# Designing a minibinder against a TfoX/Sxy family protein

## The starting design

The starting design is an 83-residue minibinder that rests two helices and a loop against its target, a TfoX/Sxy family protein from Alphaproteobacteria. The target sequence may represent a single domain of that protein.

Target sequence: MAWQKSSPEVIAQFDGAVPSDSRVERRKMFGYPAAFVGGRLFASLYRDGIVLKLPAADRESLSREHGAKAFEPVPGRSMGEFLVLPKALVDDPAVLRKWLVRALDHVASLAGVKDGTARRKAGKSKSPARQKIRRRPARPG

Starting binder: GEEESRRFIRAMVEFMREGQEQNTNGRDLFRDVRILAEDADGVTDDLVERVLEAVIKHAKPEFRPAMRRSLRRFRRRRRRRQQ

Here is the predicted structure of the unmutated complex.
Amino acid sequence: MAWQKSSPEVIAQFDGAVPSDSRVERRKMFGYPAAFVGGRLFASLYRDGIVLKLPAADRESLSREHGAKAFEPVPGRSMGEFLVLPKALVDDPAVLRKWLVRALDHVASLAGVKDGTARRKAGKSKSPARQKIRRRPARPG
Amino acid sequence: GEEESRRFIRAMVEFMREGQEQNTNGRDLFRDVRILAEDADGVTDDLVERVLEAVIKHAKPEFRPAMRRSLRRFRRRRRRRQQ
């Protein structure tokens, strides 16, 4: 049995931690709660787990320090930059929110963050907090 | 190779069949499959298209018309990128 409904508990954890950032579109993926920015998936529930699209440095750190595993919904194939968050991190609301914000910022930068203030010098991490969200006329995602 | 590609297609069809009960329409089902396939490592646009064709054949009949329309749009976008 491959498909399995997420528990109410992990749904509440996910829903409570997803940023209320106006760039975020909440949508289902195969019936699982999920979050998008710029039309691209950055976070989703899968069964009783949460998967996030994260930069390589974060994925390596989480794998090394917490045993996090690549997301493989299709046997034998990992899903690019997606990582399954360990339960201990999911169970801490502040930690979960931090990682969701990291995933949001990462994918937002991939989705085309062309701001008019591109003098840049953004450090090694993206800084979307420094620019306004471009959600003008189409508020719905 | 080709054997690995066929294995991937089969697995995506199986995943879709198990998950489709949770989608309310064929357009969303098609989009979910496309996003999942496009994010898989080592998957070309050709293989994504093959996956999409295969899942339409195995989807619930009521989803197929919208999925076929979505496939036509996908194919048109691919042609434009190749110009």

On the binder's helix 1, Glu4, Phe8 and Ala11 lie along the target loop carrying Val74 and Arg77. Further along, Phe15 meets the target's Phe30, Tyr46 and Pro73, while Glu18 and Gln22 reach its N-terminus.

Helix 2 gathers Leu29, Asp32, Val33 and Leu36 around the target's Phe30. The binder's Asp32 also hydrogen-bonds to that residue's backbone and forms a salt bridge with target Arg27, while Asp39 pairs with target Lys53. In the following loop, the binder's Asp41 and Val43 meet target Ser78 and Arg77.

All structures and binding effects described here are computed, not measured. Each step makes one or more swaps in the current lead, the best design so far, and is compared with it.

## Step 1: D39N

D39N is predicted to strengthen binding. On helix 2, Asp39 formed a salt bridge with the target's Lys53. Asn39 hydrogen-bonds to that lysine instead, keeps the backbone bond to target Gly80 and adds packing on target Phe82. A neutral amide may suit this partly nonpolar spot better than a carboxylate, which is costly to strip of water.

Elsewhere, the binder's Arg31 bonds to the backbone of target Lys28 and Ile35 reaches target Leu41, although Asp32 loses its salt bridge. This design becomes the current lead.

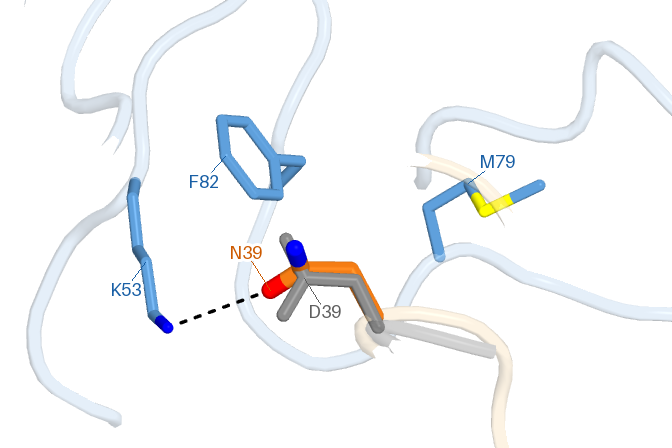
D39N beside the target's Lys53, Met79 and Phe82, with the old side chain in gray, the new one in orange and target residues in blue. Dashes in these pictures mark polar contacts in a single prediction; some don't hold up in repeat predictions, and the text doesn't count them.

## Step 2: E4Y + L29I

E4Y + L29I gives a large predicted loss. Glu4, at the start of helix 1, only grazed the target's Arg77, whereas Tyr4 packs against both Val74 and Arg77. On helix 2, however, Ile29 fails to keep leucine's contact with target Phe30, and the binder's Glu18, Gln22 and Arg31 also lose packing. Either swap could be responsible, and neither is kept.

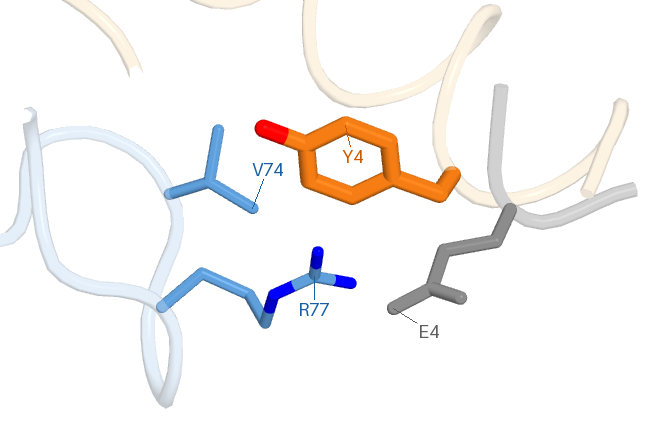
E4Y with the target's Val74 and Arg77.

## Step 3: D32R

With D32R, predicted affinity falls sharply. Asp32 packed against the target's Met29 and Phe30 and accepted a hydrogen bond from the Phe30 backbone. The variant has no reliably placed complex, so its contacts cannot be interpreted. Arginine's long, positive side chain cannot accept that bond, which is a plausible cause. Asp32 stays.

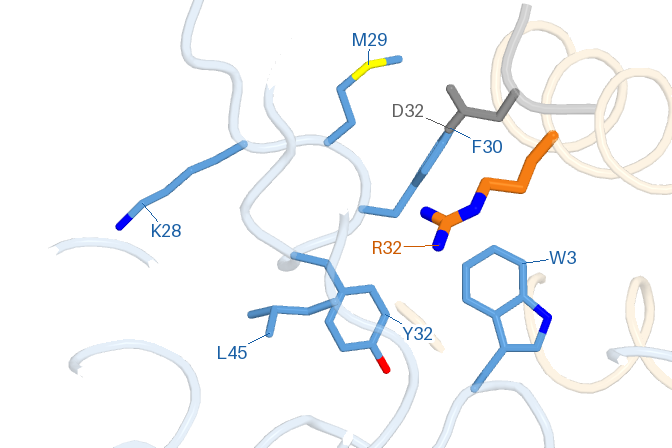
D32R among target residues including Lys28, Met29 and Phe30.

## Step 4: L36R

The L36R variant is predicted to bind much more weakly. Leu36, on helix 2, rested on the target's Met79, and Arg36 touches both Met79 and Phe30. The wider reach puts a charge among nonpolar side chains, probably at a high cost in lost hydration. The current lead keeps leucine.

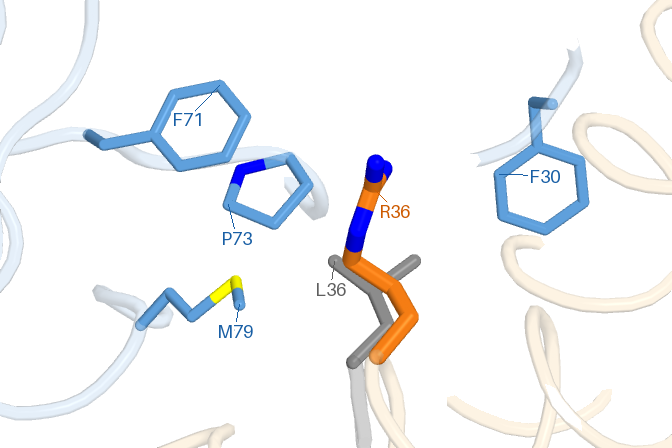
L36R with the target's Phe30, Phe71, Pro73 and Met79.

## Step 5: D32Y

D32Y comes out far behind in the prediction. The binder's new tyrosine still packs on target Met29 and Phe30, but aspartate's hydrogen bond to the Phe30 backbone disappears. So does the bond from neighbouring Arg31 to target Lys28. Aromatic packing apparently cannot replace a short hydrogen-bond acceptor here, and the swap is dropped.

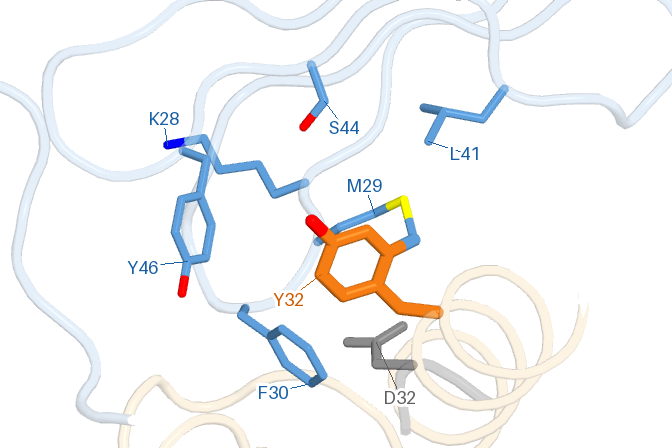
D32Y near the target's Lys28, Met29, Phe30 and Tyr46.

## Step 6: L29F + D32N

Combining L29F + D32N is predicted to weaken binding greatly. The binder's Phe29 packs on target Phe30, as leucine did. Asn32 preserves aspartate's packing, yet the bond to the Phe30 backbone is again missing, as is Arg31's bond to target Lys28. The resemblance to D32Y suggests that even the closest amide is a poor substitute, although L29F may share the blame. The current lead is unchanged.

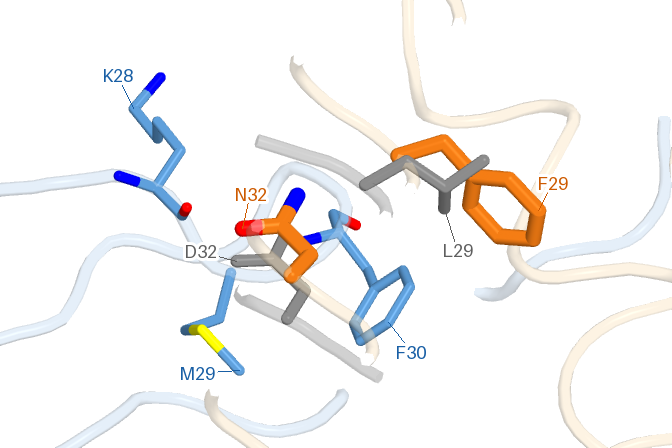
D32N and L29F beside the target's Lys28, Met29 and Phe30.

## Step 7: V33S + D41S

V33S + D41S brings a predicted loss. Val33 packed on the target's Phe30, which the smaller, polar serine hardly reaches. In the binder's loop, Ser41 retains the backbone bonds to target Arg77 and Ser78 but lacks aspartate's side-chain bond to the Gly80 backbone. Each swap removes something plausibly useful, so their effects cannot be separated. Both are set aside.

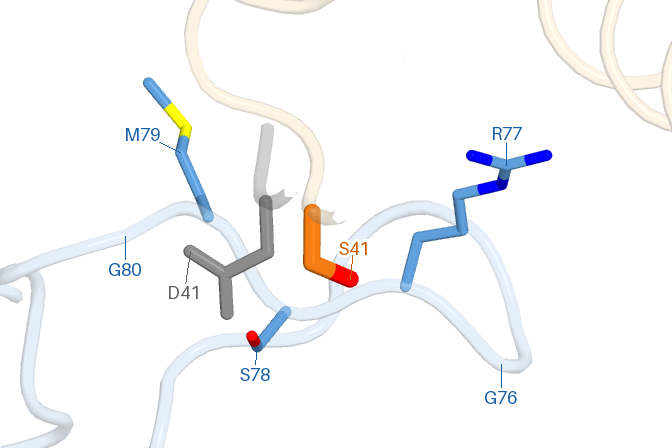
D41S against the target loop from Gly76 to Gly80.

## Step 8: A11G + N23E

Predicted affinity rises with A11G + N23E. Position 11 on helix 1 only brushes the target's Val74, whether alanine or glycine. The visible change is in the loop after that helix: Asn23 scarcely reached target Phe30, while Glu23 packs against it and hydrogen-bonds to its backbone. Glutamate's extra length is the likelier explanation, though neither swap is tested alone. Both enter the current lead.

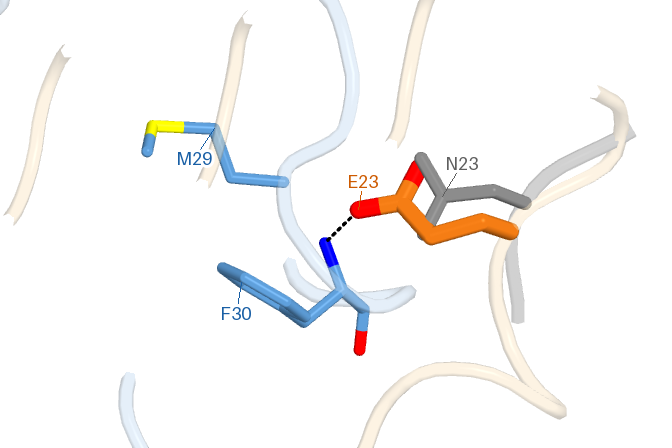
N23E with the target's Met29 and Phe30.

## Step 9: E4N

E4N leaves predicted binding about the same. Both glutamate and asparagine make only glancing contact with the target's Arg77. The negative charge at this end of helix 1 therefore seems to contribute little, despite the nearby positive residue. The current lead retains Glu4.

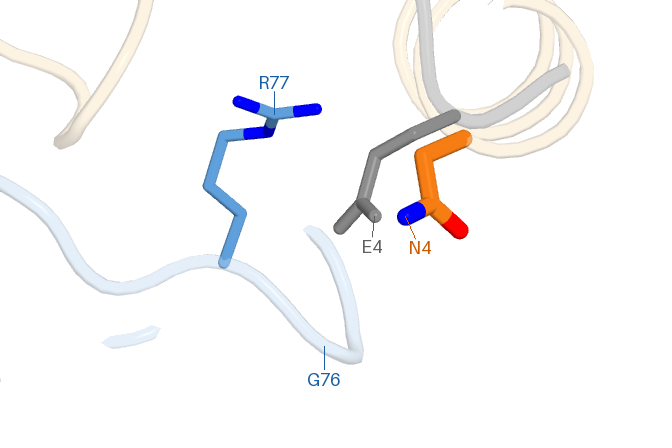
E4N near the target's Gly76 and Arg77.

## Step 10: E18A

The prediction is essentially unchanged by E18A. Glu18, on helix 1, packed on the target's Met1 and hydrogen-bonded to the backbone of Met1 and Ala2. Alanine gives up those bonds and only skims the N-terminus. Chain ends are often mobile and exposed to water, which may explain why bonds to this one count for little. The swap is not adopted.

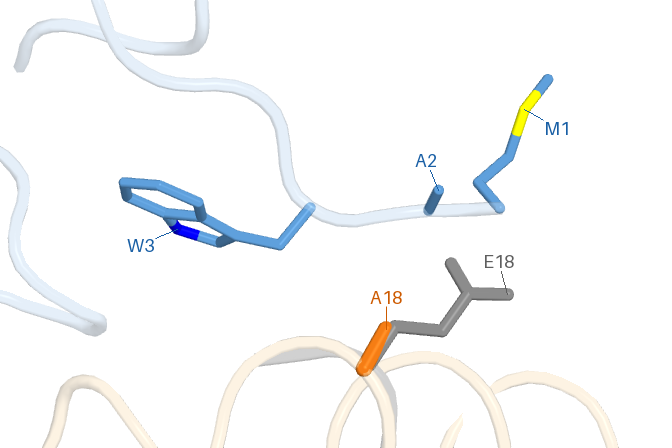
E18A beside the target's Met1, Ala2 and Trp3.

## Step 11: E4R + M16D

A large predicted loss follows E4R + M16D. Where Glu4 hardly met the target's Arg77, Arg4 presses against it, bringing like charges together. Asp16, like methionine before it, only grazes target Phe30, but it puts a charge at a formerly nonpolar position in helix 1.

The binder shifts, and Gln22 and Ile35 lose their packing on target Phe30 and Leu41, respectively. Repulsion, a disturbed helix or both could be responsible. Neither swap is kept.

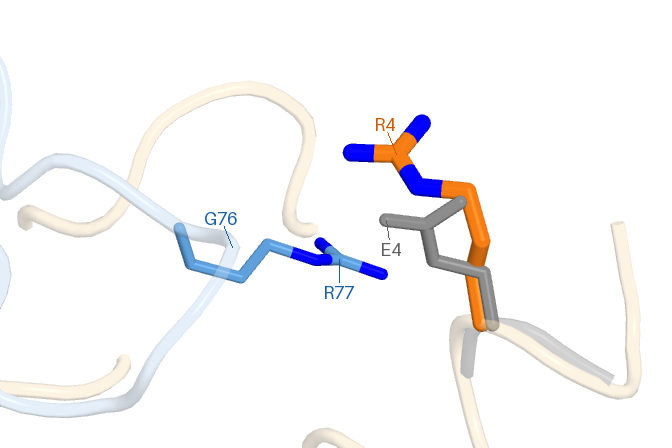
E4R near the target's Gly76 and Arg77, with the old binder laid onto the new pose.

## Step 12: L36F

L36F is predicted to weaken binding. Leucine touched the target's Met79, while phenylalanine also reaches Met29, Phe30, Phe71 and Pro73. These added contacts do not explain the loss. Together with L36R, the result suggests a site that is selective about shape as well as polarity. Leu36 remains.

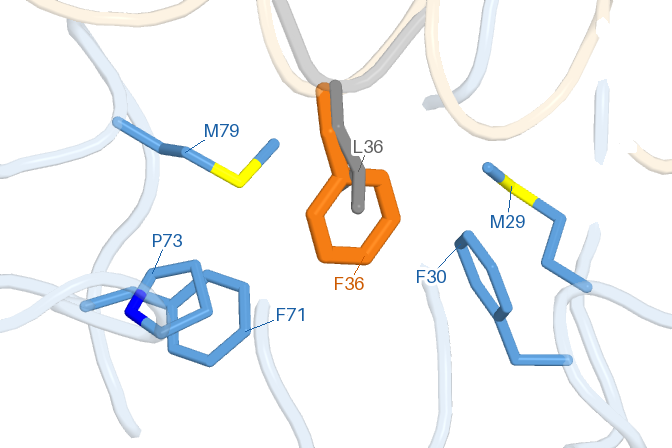
L36F among the target's Met29, Phe30, Phe71, Pro73 and Met79.

## Step 13: E18D + N39Q

E18D + N39Q comes out about level in the prediction. The shorter Asp18 keeps its packing on target Met1 but loses the backbone hydrogen bonds. Gln39 reproduces asparagine's contacts with target Lys53, Met79, Gly80 and Phe82, suggesting that either amide fits. Elsewhere, the binder's Glu4 gains a salt bridge to target Arg77 and Ile35 loses contact with target Leu41. The current lead stands.

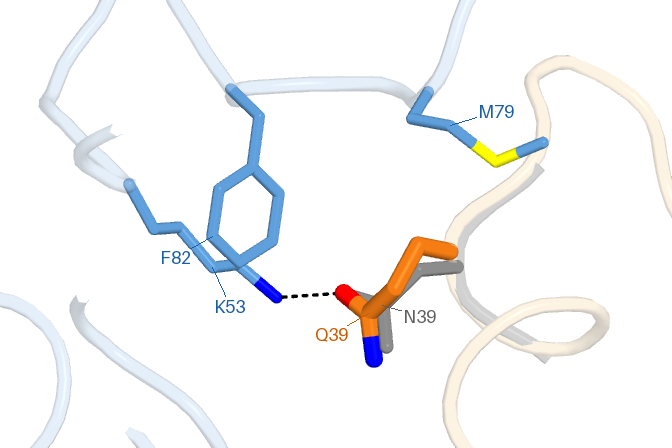
N39Q with the target's Lys53, Met79 and Phe82.

## Step 14: E18D

On its own, E18D makes no appreciable difference to predicted affinity. Asp18 now packs on the target's Ala2, again without glutamate's hydrogen bonds. This agrees with E18A and makes it less likely that opposing effects cancelled in step 13. Glu18 is retained.

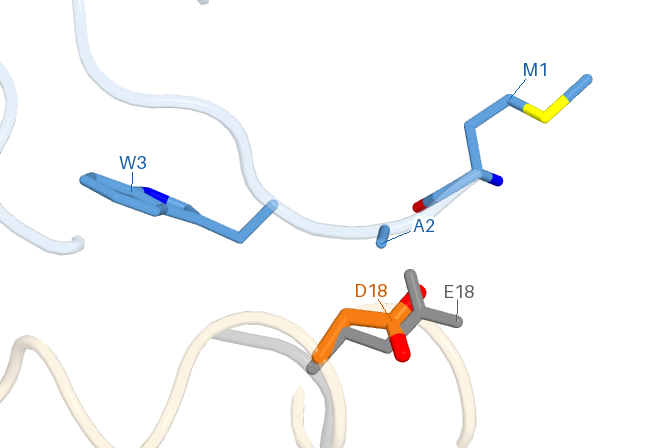
E18D beside the target's Met1, Ala2 and Trp3.

## Step 15: F15Y + N39D

The design with F15Y + N39D falls far behind in the prediction. Tyr15 touches the same target residues as phenylalanine (Phe30, Tyr46 and Pro73), but its hydroxyl gains no hydrogen bond to the target. Asp39 restores the salt bridge with target Lys53 and loses packing on Met79.

Step 1 favored asparagine over aspartate, so this reversal probably contributes. An unpaired hydroxyl in a largely nonpolar patch may add to the cost. Both swaps are discarded.

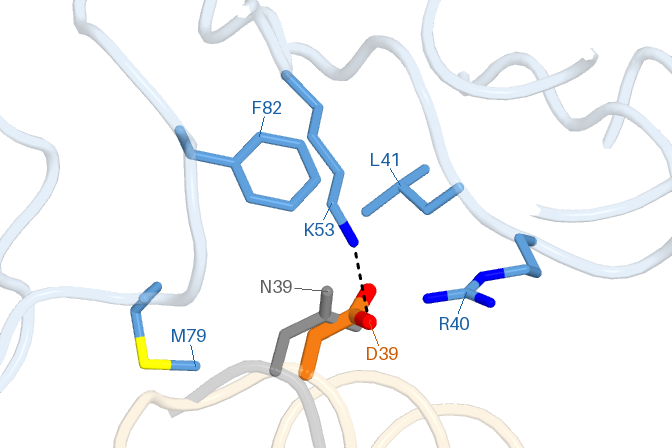
N39D with target residues including Lys53, Met79 and Phe82.

## Step 16: E4D + V43S

Predicted affinity drops steeply with E4D + V43S. Position 4 remains marginal, now brushing the target's Val74 and Pro75 instead of Arg77. In the binder's loop, Ser43 loses valine's packing on Arg77.

The binder moves, and helix 1 changes partners: Phe8 leaves target Arg77, Met12 leaves Val74 and Phe15 leaves Tyr46. Val43 may help hold the pose by covering the nonpolar stem of the arginine, though E4D cannot be excluded as a cause. The pair is not carried forward.

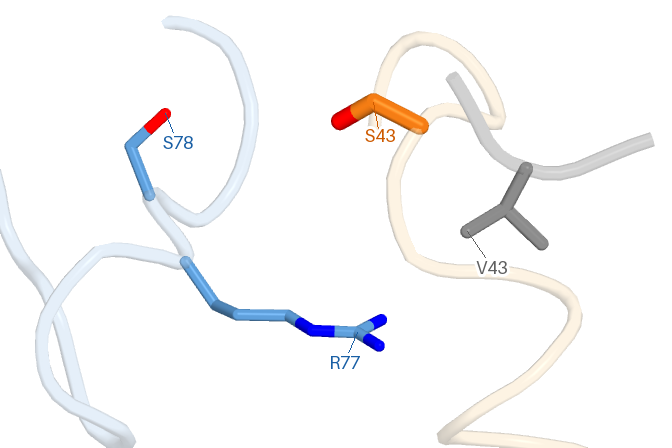
V43S beside the target's Arg77 and Ser78.

## Step 17: M12W + L36I

M12W + L36I is predicted to bind more weakly than the current lead. On helix 1, Trp12 keeps methionine's contact with target Val74 and adds Phe30. On helix 2, Ile36 keeps Met79 and adds target Met29 and Phe30. Meanwhile, the binder's Phe15 loses target Pro73 and Ile35 loses target Leu41. The new shapes may displace well-seated neighbours, but neither swap can be singled out, and neither is kept.

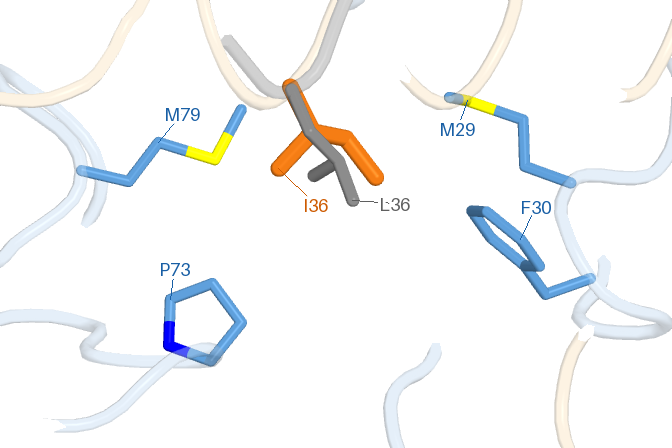
L36I among the target's Met29, Phe30, Pro73 and Met79.

## Step 18: S5N + G19Y

S5N + G19Y yields a predicted gain. Ser5 had no consistent target contact, whereas Asn5 hydrogen-bonds to Arg77. Further along helix 1, Gly19 hardly reached the target's Trp3 and Phe30. Tyr19 packs against the target's Ala2, Trp3, Phe30, Tyr32 and Tyr46, and hydrogen-bonds to Tyr46.

The ring appears to fill vacant space in an aromatic patch while finding a partner for its hydroxyl, though Asn5 may share the credit. The gain comes despite Leu29 leaving target Phe30 and Asn39 losing its backbone bond to target Gly80. Both swaps join the current lead.

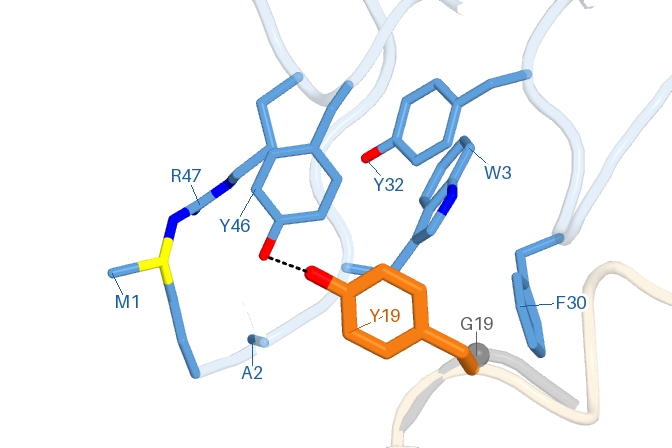
G19Y among target residues including Trp3, Phe30, Tyr32 and Tyr46.

## The final design

The best design overall carries S5N + A11G + G19Y + N23E + D39N. It is predicted to bind much more tightly than the start, with a confidently modelled interface.

Final binder: GEEENRRFIRGMVEFMREYQEQETNGRDLFRDVRILAENADGVTDDLVERVLEAVIKHAKPEFRPAMRRSLRRFRRRRRRRQQ

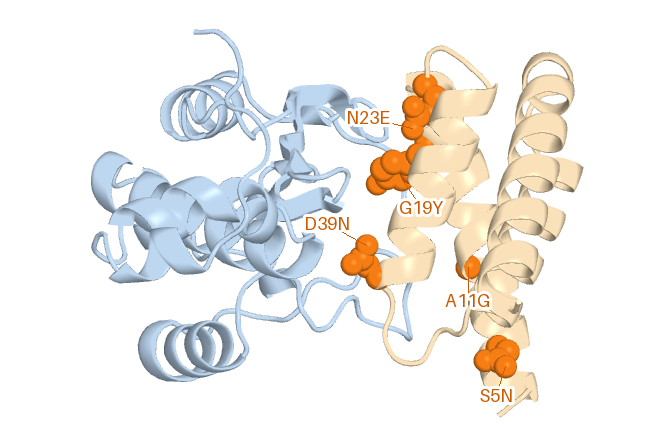
The whole final complex, with the target in pale blue, the binder in pale orange and side chains that differ from the start as orange spheres.

## What this target wants from a binder

The predictions favor close packing around the target's Phe30. The binder supplies it through Phe15, Tyr19 and Val33, with Glu23 bonding to the target backbone. Asp32 is best kept as a short acid, since every design replacing it has a large predicted loss. It bonds to the Phe30 backbone in earlier leads and pairs with target Arg27 in the final one.

Near target Met79, the predictions favor leucine at binder position 36 and a neutral amide at 39, able to bond to Lys53 while packing on Phe82. Along the target loop from Val74 to Gly80, the favored design uses nonpolar Phe8, Met12 and Val43 for packing, and Asn5 and Asp41 for hydrogen bonds. Support for many of these choices comes from paired swaps or from contacts alone.

Position 18 tolerates smaller residues, and position 4 accepts asparagine. The predictions argue against charge or an aromatic ring at 36 and, less conclusively, against serine at 33, 41 or 43 and a positive charge facing target Arg77. Added bulk looks most promising where it fills empty space, as at 19, and least where it replaces a side chain that already fits.